# Substitutions in an antibody Fv directed at YkoU

The target is the putative ATP-dependent DNA ligase YkoU from Legionella sainthelensi.

Target sequence: MHEIKFDGYRIIAFIHDKKIHLKTRNNNDWTNYLLSIEQAIKKLSLQRVILDGELVLLDKHGYSDFQLLQNTIKVNANAPYVYYIFDILYYDQFDLRSLPLLKRKQILKELLAGGNKTLR

Starting Fv, numbered sequentially along each chain: VH: EVQLVESGAEVKKPGSSVKVSCKASGGSFGKYGYTWVRQAPGQGLEWVGGFVLLFEVLNYAQKFQGRVTITADESTSTAYMELTSLTSEDTAVYYCARGMNFGYSVLDPWGQGTLVTVSS VL: DIQLTQSPSSLSASVGDRVTITCQASQDISIRLNWYQQKPGKAPNLLIYDADDLHTGVPSRFRGSGSGTDFTFTISSLQPEDIATYYCQQGYTIPLTFGQGTRLEIK

Predicted starting complex, target first:
Amino acid sequence: MHEIKFDGYRIIAFIHDKKIHLKTRNNNDWTNYLLSIEQAIKKLSLQRVILDGELVLLDKHGYSDFQLLQNTIKVNANAPYVYYIFDILYYDQFDLRSLPLLKRKQILKELLAGGNKTLR
Amino acid sequence: EVQLVESGAEVKKPGSSVKVSCKASGGSFGKYGYTWVRQAPGQGLEWVGGFVLLFEVLNYAQKFQGRVTITADESTSTAYMELTSLTSEDTAVYYCARGMNFGYSVLDPWGQGTLVTVSS
Amino acid sequence: DIQLTQSPSSLSASVGDRVTITCQASQDISIRLNWYQQKPGKAPNLLIYDADDLHTGVPSRFRGSGSGTDFTFTISSLQPEDIATYYCQQGYTIPLTFGQGTRLEIK
């Protein structure tokens, strides 16, 4: 079972009520660099959710461009970042990690069913 | 618009059991959490138990553990609550309610309620 | 289990009055407190969820606030149709629990 790989940064989204923290693999808090992602997550009105995904920027052809991402990340928090979400670990009081990955992807599909340019 | 329609009022003798149904209209039955809340005459609201099919969870309030069984039939979009070993203290209106999101932390909508009267 | 204590248990107020009901949780529940209105013979109706979010279709005279353990529900200008019993409910953890209710009557 393989996810499509994108050239970007792995970001874990910690949503607790109206507080959102976007953390890198090394536990660095990048929330202030990623305001466009934070705003997109706020529109989902999630309560207590932990998401795992990949942060990218797309070029004019729709391909991920890591150099563009690196050059943008500390310069423009409102850039049109894309957060590709490939796992959900918690939803409210429910720990979902014991469910099969295929089931967790089904839950993600339902969570994101409204369509979103930013959260994929 | 989702509606929850419960089965009709029942009169039961002490020591018997009752099974209340709750039919959901409007689709996506397996996506939301469903719960049962009861209200004795002139009293407040008391949570009985609930399930979230999408998360494969089923929980009962400790007070009802061993006497209550909550089940679901996805093909008919119907939840059931069975309560056994009835006493007069079980006389109440039994409401089913759906979670506003995937779980059942916020309840909307509610069924119309099923009055269960336990008397000799 | 998280206990919710509402105050007052009952009150009477005049049309146009500001009404305030409080709900205190026995432990920190973040913002996971909801408010319901129940009219006689009817099921409860969601008014406010997650402390301060107004449910779709609910008049703006209803407001909620608070976090942690102390929560407040306010009707800015009481209307005749607001006669009901009001319940707070926490959705932070299982078991779900409700406050004992506040009966609101019009003078």

Every structure and binding outcome here is a prediction from a modeled interface, not a measurement.

## Variant 1: VH N101->L

The takeaway for VH N101->L is that predicted binding holds steady. In CDR-H3, asparagine and leucine alike only graze target Q47 and Y91, so the hydrophobic side chain apparently finds little to bury. VL R32 loses a hydrogen bond to the target Q47 backbone. The starting Fv remains the working design.

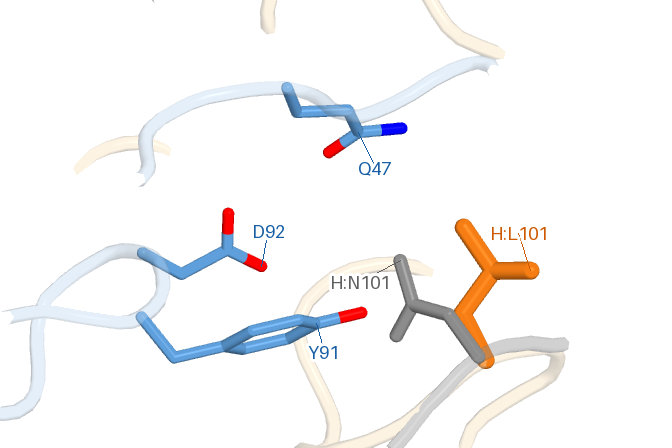
VH N101->L near target Q47, Y91 and D92, with the old side chain gray, the new one orange and target residues blue. Each close-up shows one of several predicted models, with close polar atoms joined by dashes; the description keeps to bonds found in a majority of the models.

## Variant 2: VH F102->H

Carrying VH F102->H, the Fv is predicted to bind much like the working design. This CDR-H3 phenylalanine rests against target Y91, E110 and L111. Histidine gives up E110 but adds a backbone hydrogen bond to Y91, while VL I31 loses contact with target K18. The gains and losses may cancel, and phenylalanine stays.

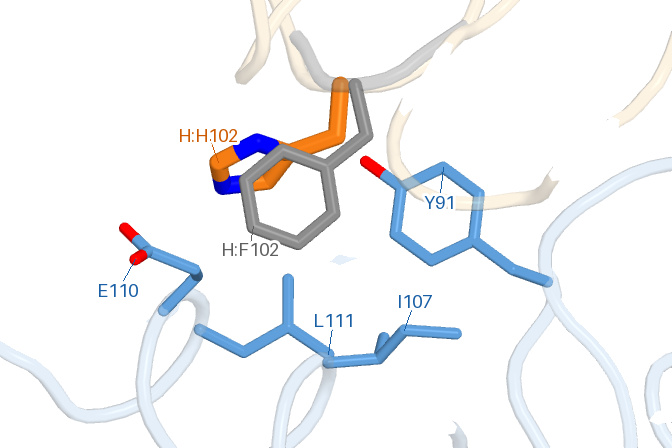
VH F102->H beside target Y91, I107, E110 and L111.

## Variant 3: VH F102->R

With VH F102->R, modeled binding comes out stronger than for the working design. Arginine loses target L111 but still lies against Y91 and makes a backbone hydrogen bond to it. It also engages target E110 through a salt bridge and a hydrogen bond to that residue's backbone. Elsewhere, VL R32 trades its bond to the target Q47 backbone for a salt bridge with target D92.

Because histidine also bonds to Y91 without net benefit, the likelier source of the gain is a long, positive side chain reaching the acidic E110. The substitution enters the working design.

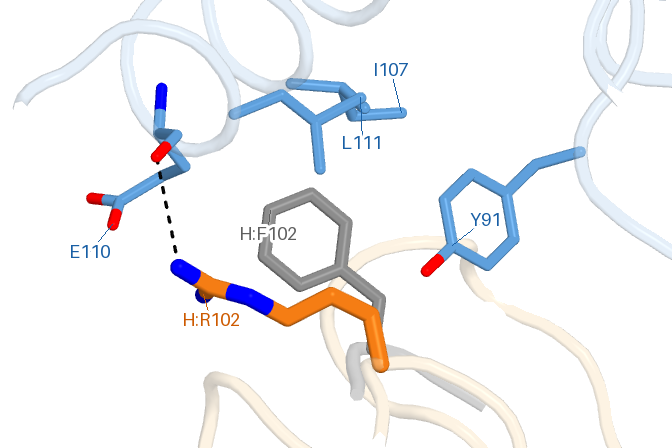
VH F102->R beside target Y91, I107, E110 and L111.

## Variant 4: VH R102->Y

The predicted effect of VH R102->Y on binding, judged against the working design, is a reduction. Tyrosine touches target Y91 and L111, as the earlier rings do, but forfeits arginine's hydrogen bonds and salt bridge. This supports the inference that pairing with target E110 is worth more than ring packing here. Arginine stays.

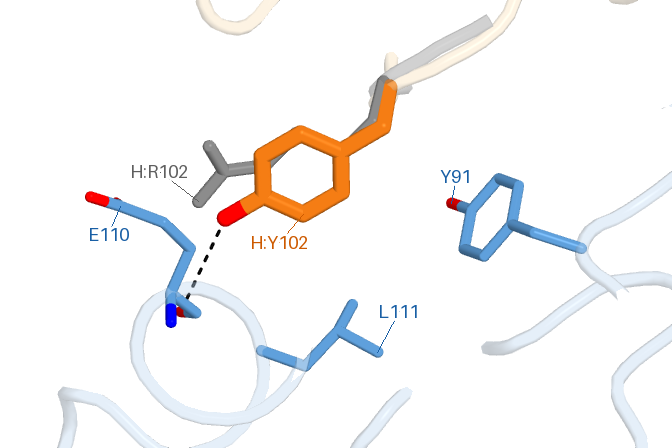
VH R102->Y with target Y91, E110 and L111.

## Variant 5: VH F55->L

After VH F55->L, the modeled interface is plausibly less stable. This CDR-H2 phenylalanine sits in a hydrophobic patch formed by target Y91, F94, L96 and I107. The smaller leucine misses L96, suggesting that the patch needs the full ring. Although VL R32 regains its bond to the target Q47 backbone, the substitution is dropped.

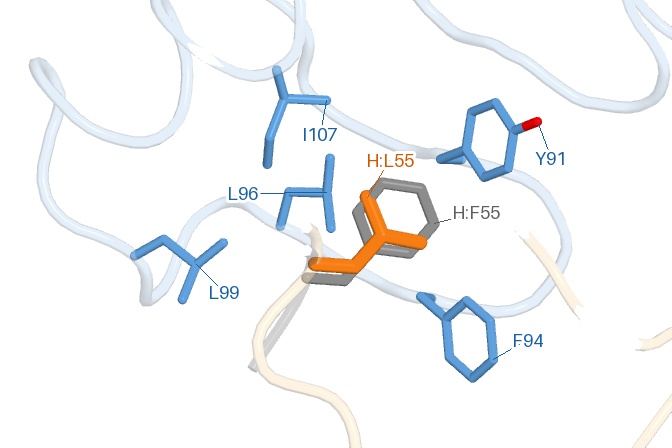
VH F55->L among target Y91, F94, L96, L99 and I107.

## Variant 6: VH V106->Q

For VH V106->Q, the prediction is that binding holds steady. Valine in CDR-H3 only brushes target Q47, whereas glutamine forms a hydrogen bond with it. Such a bond may merely repay the cost of taking both amides away from water. The working design keeps valine.

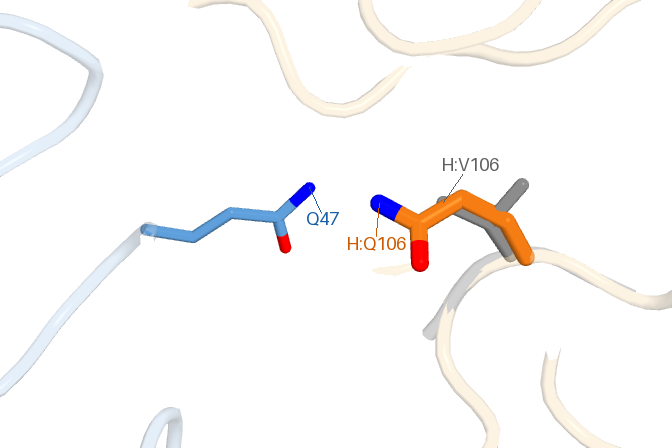
VH V106->Q next to target Q47.

## Variant 7: VH V57->Y

Carrying VH V57->Y, the Fv is predicted to be a weaker binder than the working design. Both residues contact target F94 from CDR-H2. With tyrosine, however, VL I94 loses its own contact with target F94, and VL R32 loses its salt bridge with target D92. The larger ring may disturb packing shared by the two chains, and valine is retained.

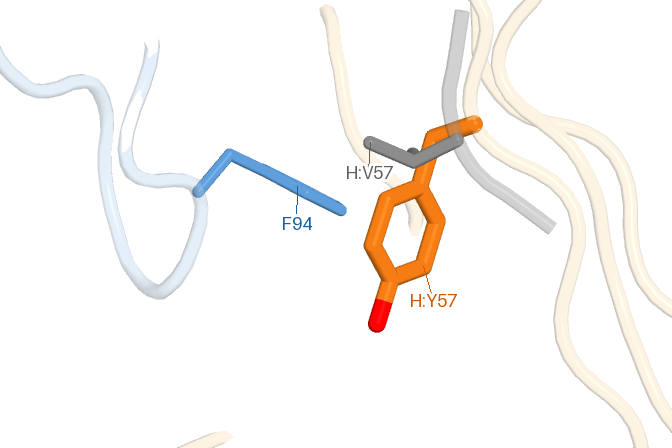
VH V57->Y next to target F94.

## Variant 8: VH S105->K

With VH S105->K, predicted binding comes out far weaker than for the working design. The CDR-H3 serine forms a hydrogen bond with target Q93. The lysine variant cannot be placed reliably on the target, so its contacts are unknown, but a long, charged side chain may not fit where a small hydroxyl does. Serine stays.

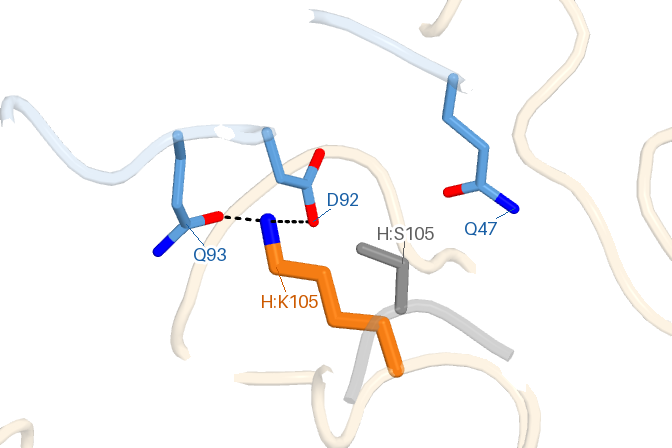
VH S105->K near target Q47, D92 and Q93.

## Variant 9: VL I31->V

Judged against the working design, the computed effect of VL I31->V on binding is neutral. Isoleucine in CDR-L1 touches target D17 and K18, while the shorter valine reaches only D17. VH S105 also switches its hydrogen bond from target Q93 to Q47. This packing against K18 seems dispensable, but valine offers no advantage and is not adopted.

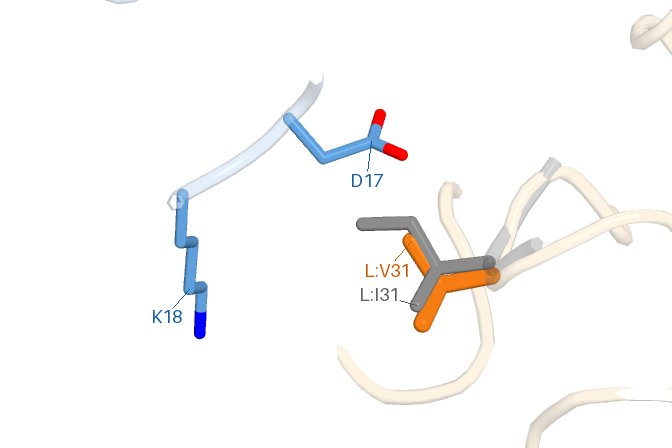
VL I31->V beside target D17 and K18.

## Variant 10: VH M100->L

After VH M100->L, the modeled interface is plausibly as stable as before. Neither residue makes lasting contact with the target from this CDR-H3 position, which probably explains why exchanging two similar hydrophobic side chains matters little. Methionine remains.

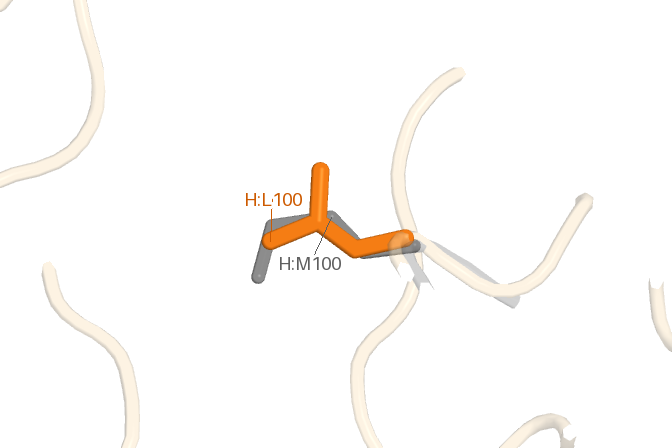
VH M100->L, with no target residue near enough to be drawn.

## Variant 11: VL R32->E

The takeaway for VL R32->E is that predicted binding improves. The CDR-L1 arginine touches target Q47 and forms salt bridges with target D17 and D92, but lies near the positive target R48. Glutamate gives up both bridges for one with R48 and nestles against D17, Q47 and R48. VL G91 also gains a backbone hydrogen bond to R48.

There are costs: VL E32 and VL D50 now sit near the like charge of target D17, and VL I94 loses contact with target F94. Satisfying R48 appears to outweigh them, so the choice of salt bridge partner may matter more than the number of bridges. The substitution is carried forward.

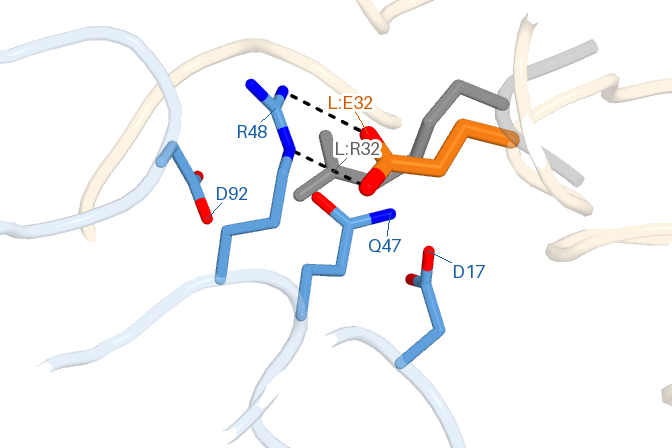
VL R32->E among target D17, Q47, R48 and D92.

## Variant 12: VH N101->G

Carrying VH N101->G, the Fv is predicted to be a stronger binder than the working design. Asparagine and glycine both make only marginal contact with target Y91, so the contacts do not explain the gain. Glycine joins the working design.

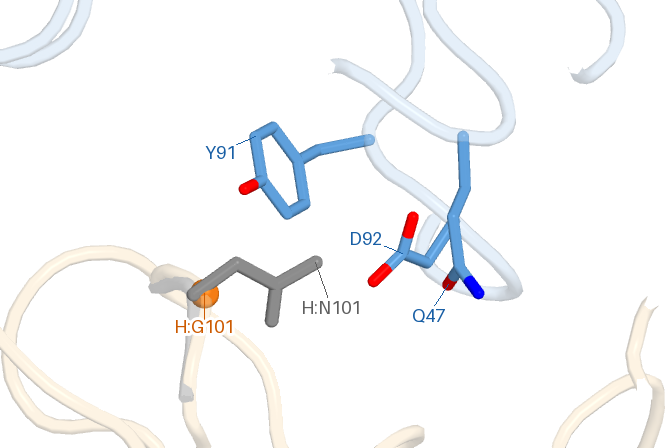
VH N101->G near target Q47, Y91 and D92.

## Variant 13: VH G103->W

With VH G103->W, computed binding comes out far weaker than for the working design. This CDR-H3 glycine skims target Y91, D92 and F94, and the tryptophan variant yields no trustworthy binding geometry. The loop may pass too close to the target to admit an indole ring. Glycine is kept.

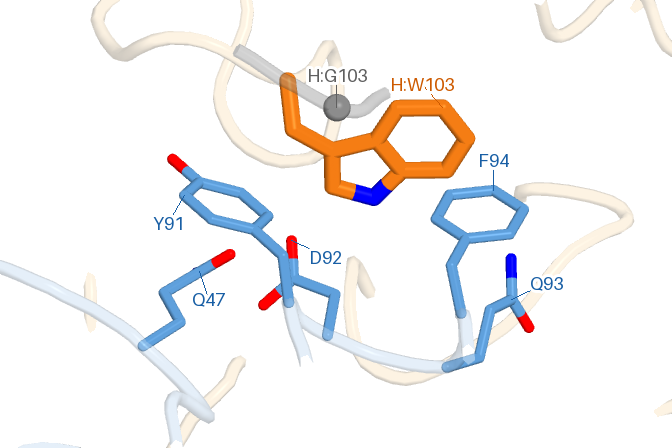
VH G103->W with target Q47, Y91, D92, Q93 and F94.

## Variant 14: VL G91->N

Relative to the working design, the expected effect of VL G91->N is a reduction in binding. Glycine in CDR-L3 makes a backbone hydrogen bond to target R48, which asparagine replaces with bonds to target Q47 and Q93. VH S105 gains a bond to target D92 and VL D50 escapes the like charge of target D17, but VL Y92 loses its packing against target H16. The contacts with R48 and H16 seem worth more than the additions, and glycine stays.

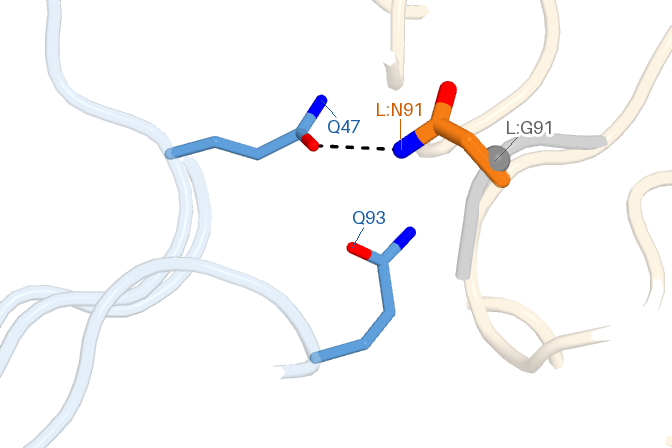
VL G91->N beside target Q47 and Q93.

## Variant 15: VH N59->W

After VH N59->W, the interface is predicted to be far less stable. The CDR-H2 asparagine lies at the fringe of target F94. No dependable complex emerges with tryptophan, so crowding around F94 is only a possible explanation. Asparagine is retained.

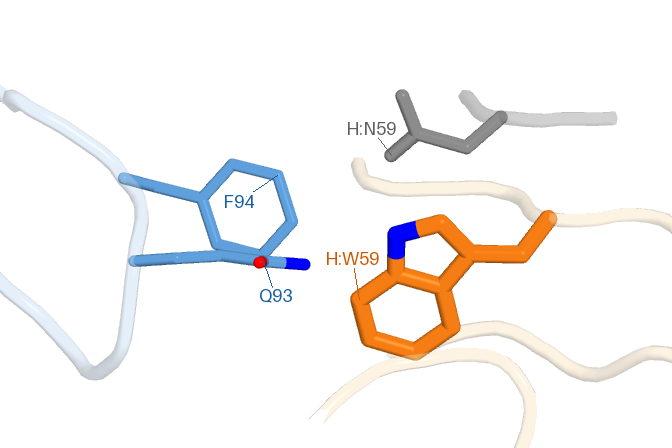
VH N59->W near target Q93 and F94.

## Variant 16: VH G101->M

For VH G101->M, modeled binding holds steady. Glycine scarcely reaches target Y91, while methionine settles against target Q47. Since a long side chain does about as well as none, small size alone is unlikely to explain glycine's advantage over asparagine. The working design keeps glycine.

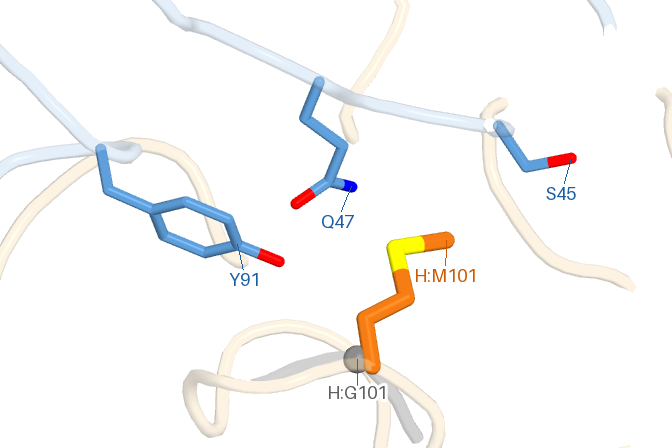
VH G101->M near target S45, Q47 and Y91.

## Variant 17: VH Y104->Q

Carrying VH Y104->Q, the Fv is expected to bind more weakly than the working design. Both residues contact target F94 from CDR-H3, but an amide probably suits that ring less well than another aromatic does. VH R102 also loses its bond to the target E110 backbone. New hydrogen bonds from VH S105 to target Q47 and D92 apparently fail to compensate, and tyrosine stays.

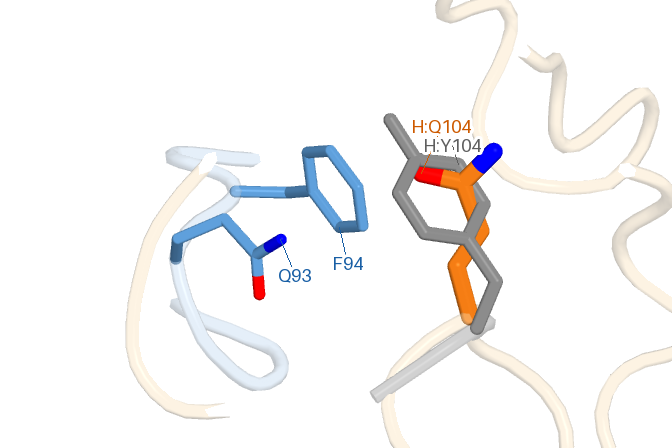
VH Y104->Q beside target Q93 and F94.

## The final design

The best design combines VH F102->R, VL R32->E and VH N101->G. It is predicted to bind far better than the starting Fv, and its interface is modeled with confidence.

Final Fv: VH: EVQLVESGAEVKKPGSSVKVSCKASGGSFGKYGYTWVRQAPGQGLEWVGGFVLLFEVLNYAQKFQGRVTITADESTSTAYMELTSLTSEDTAVYYCARGMGRGYSVLDPWGQGTLVTVSS VL: DIQLTQSPSSLSASVGDRVTITCQASQDISIELNWYQQKPGKAPNLLIYDADDLHTGVPSRFRGSGSGTDFTFTISSLQPEDIATYYCQQGYTIPLTFGQGTRLEIK

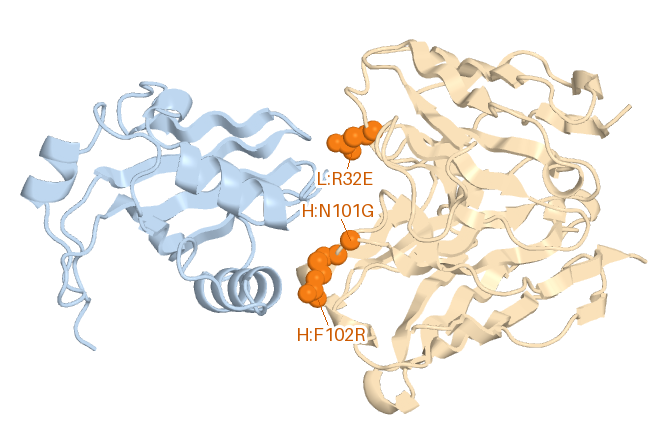
The whole final complex, with the target pale blue, the binder pale orange and side chains that differ from the start as orange spheres.

## What this target wants from a binder

The predictions favor hydrophobic and aromatic contacts around target Y91, F94, L96 and I107. VH F55 spans this patch, while VH V52, VH V57, VH Y104 and VL I94 surround F94 in the final model. Rings are preferred at VH 55 and 104, and valine over tyrosine at VH 57.

Around the patch, they favor complementary charges: arginine at VH 102 for target E110, and glutamate at VL 32 for target R48, supported by the backbones of VL G91 and Y92. The final model also pairs VL D52 and D53 with target K18, VH K31 with target E110, and VH E56 with target K103, although no variant tests these positions.

The predictions most strongly disfavor tryptophan at VH 59 or 103 and lysine at VH 105, where the small original residues are best kept. Light contact need not mean spare room, and extra hydrogen bonds to target Q47 bring no evident gain, especially when contacts with target R48 or E110 are lost in exchange.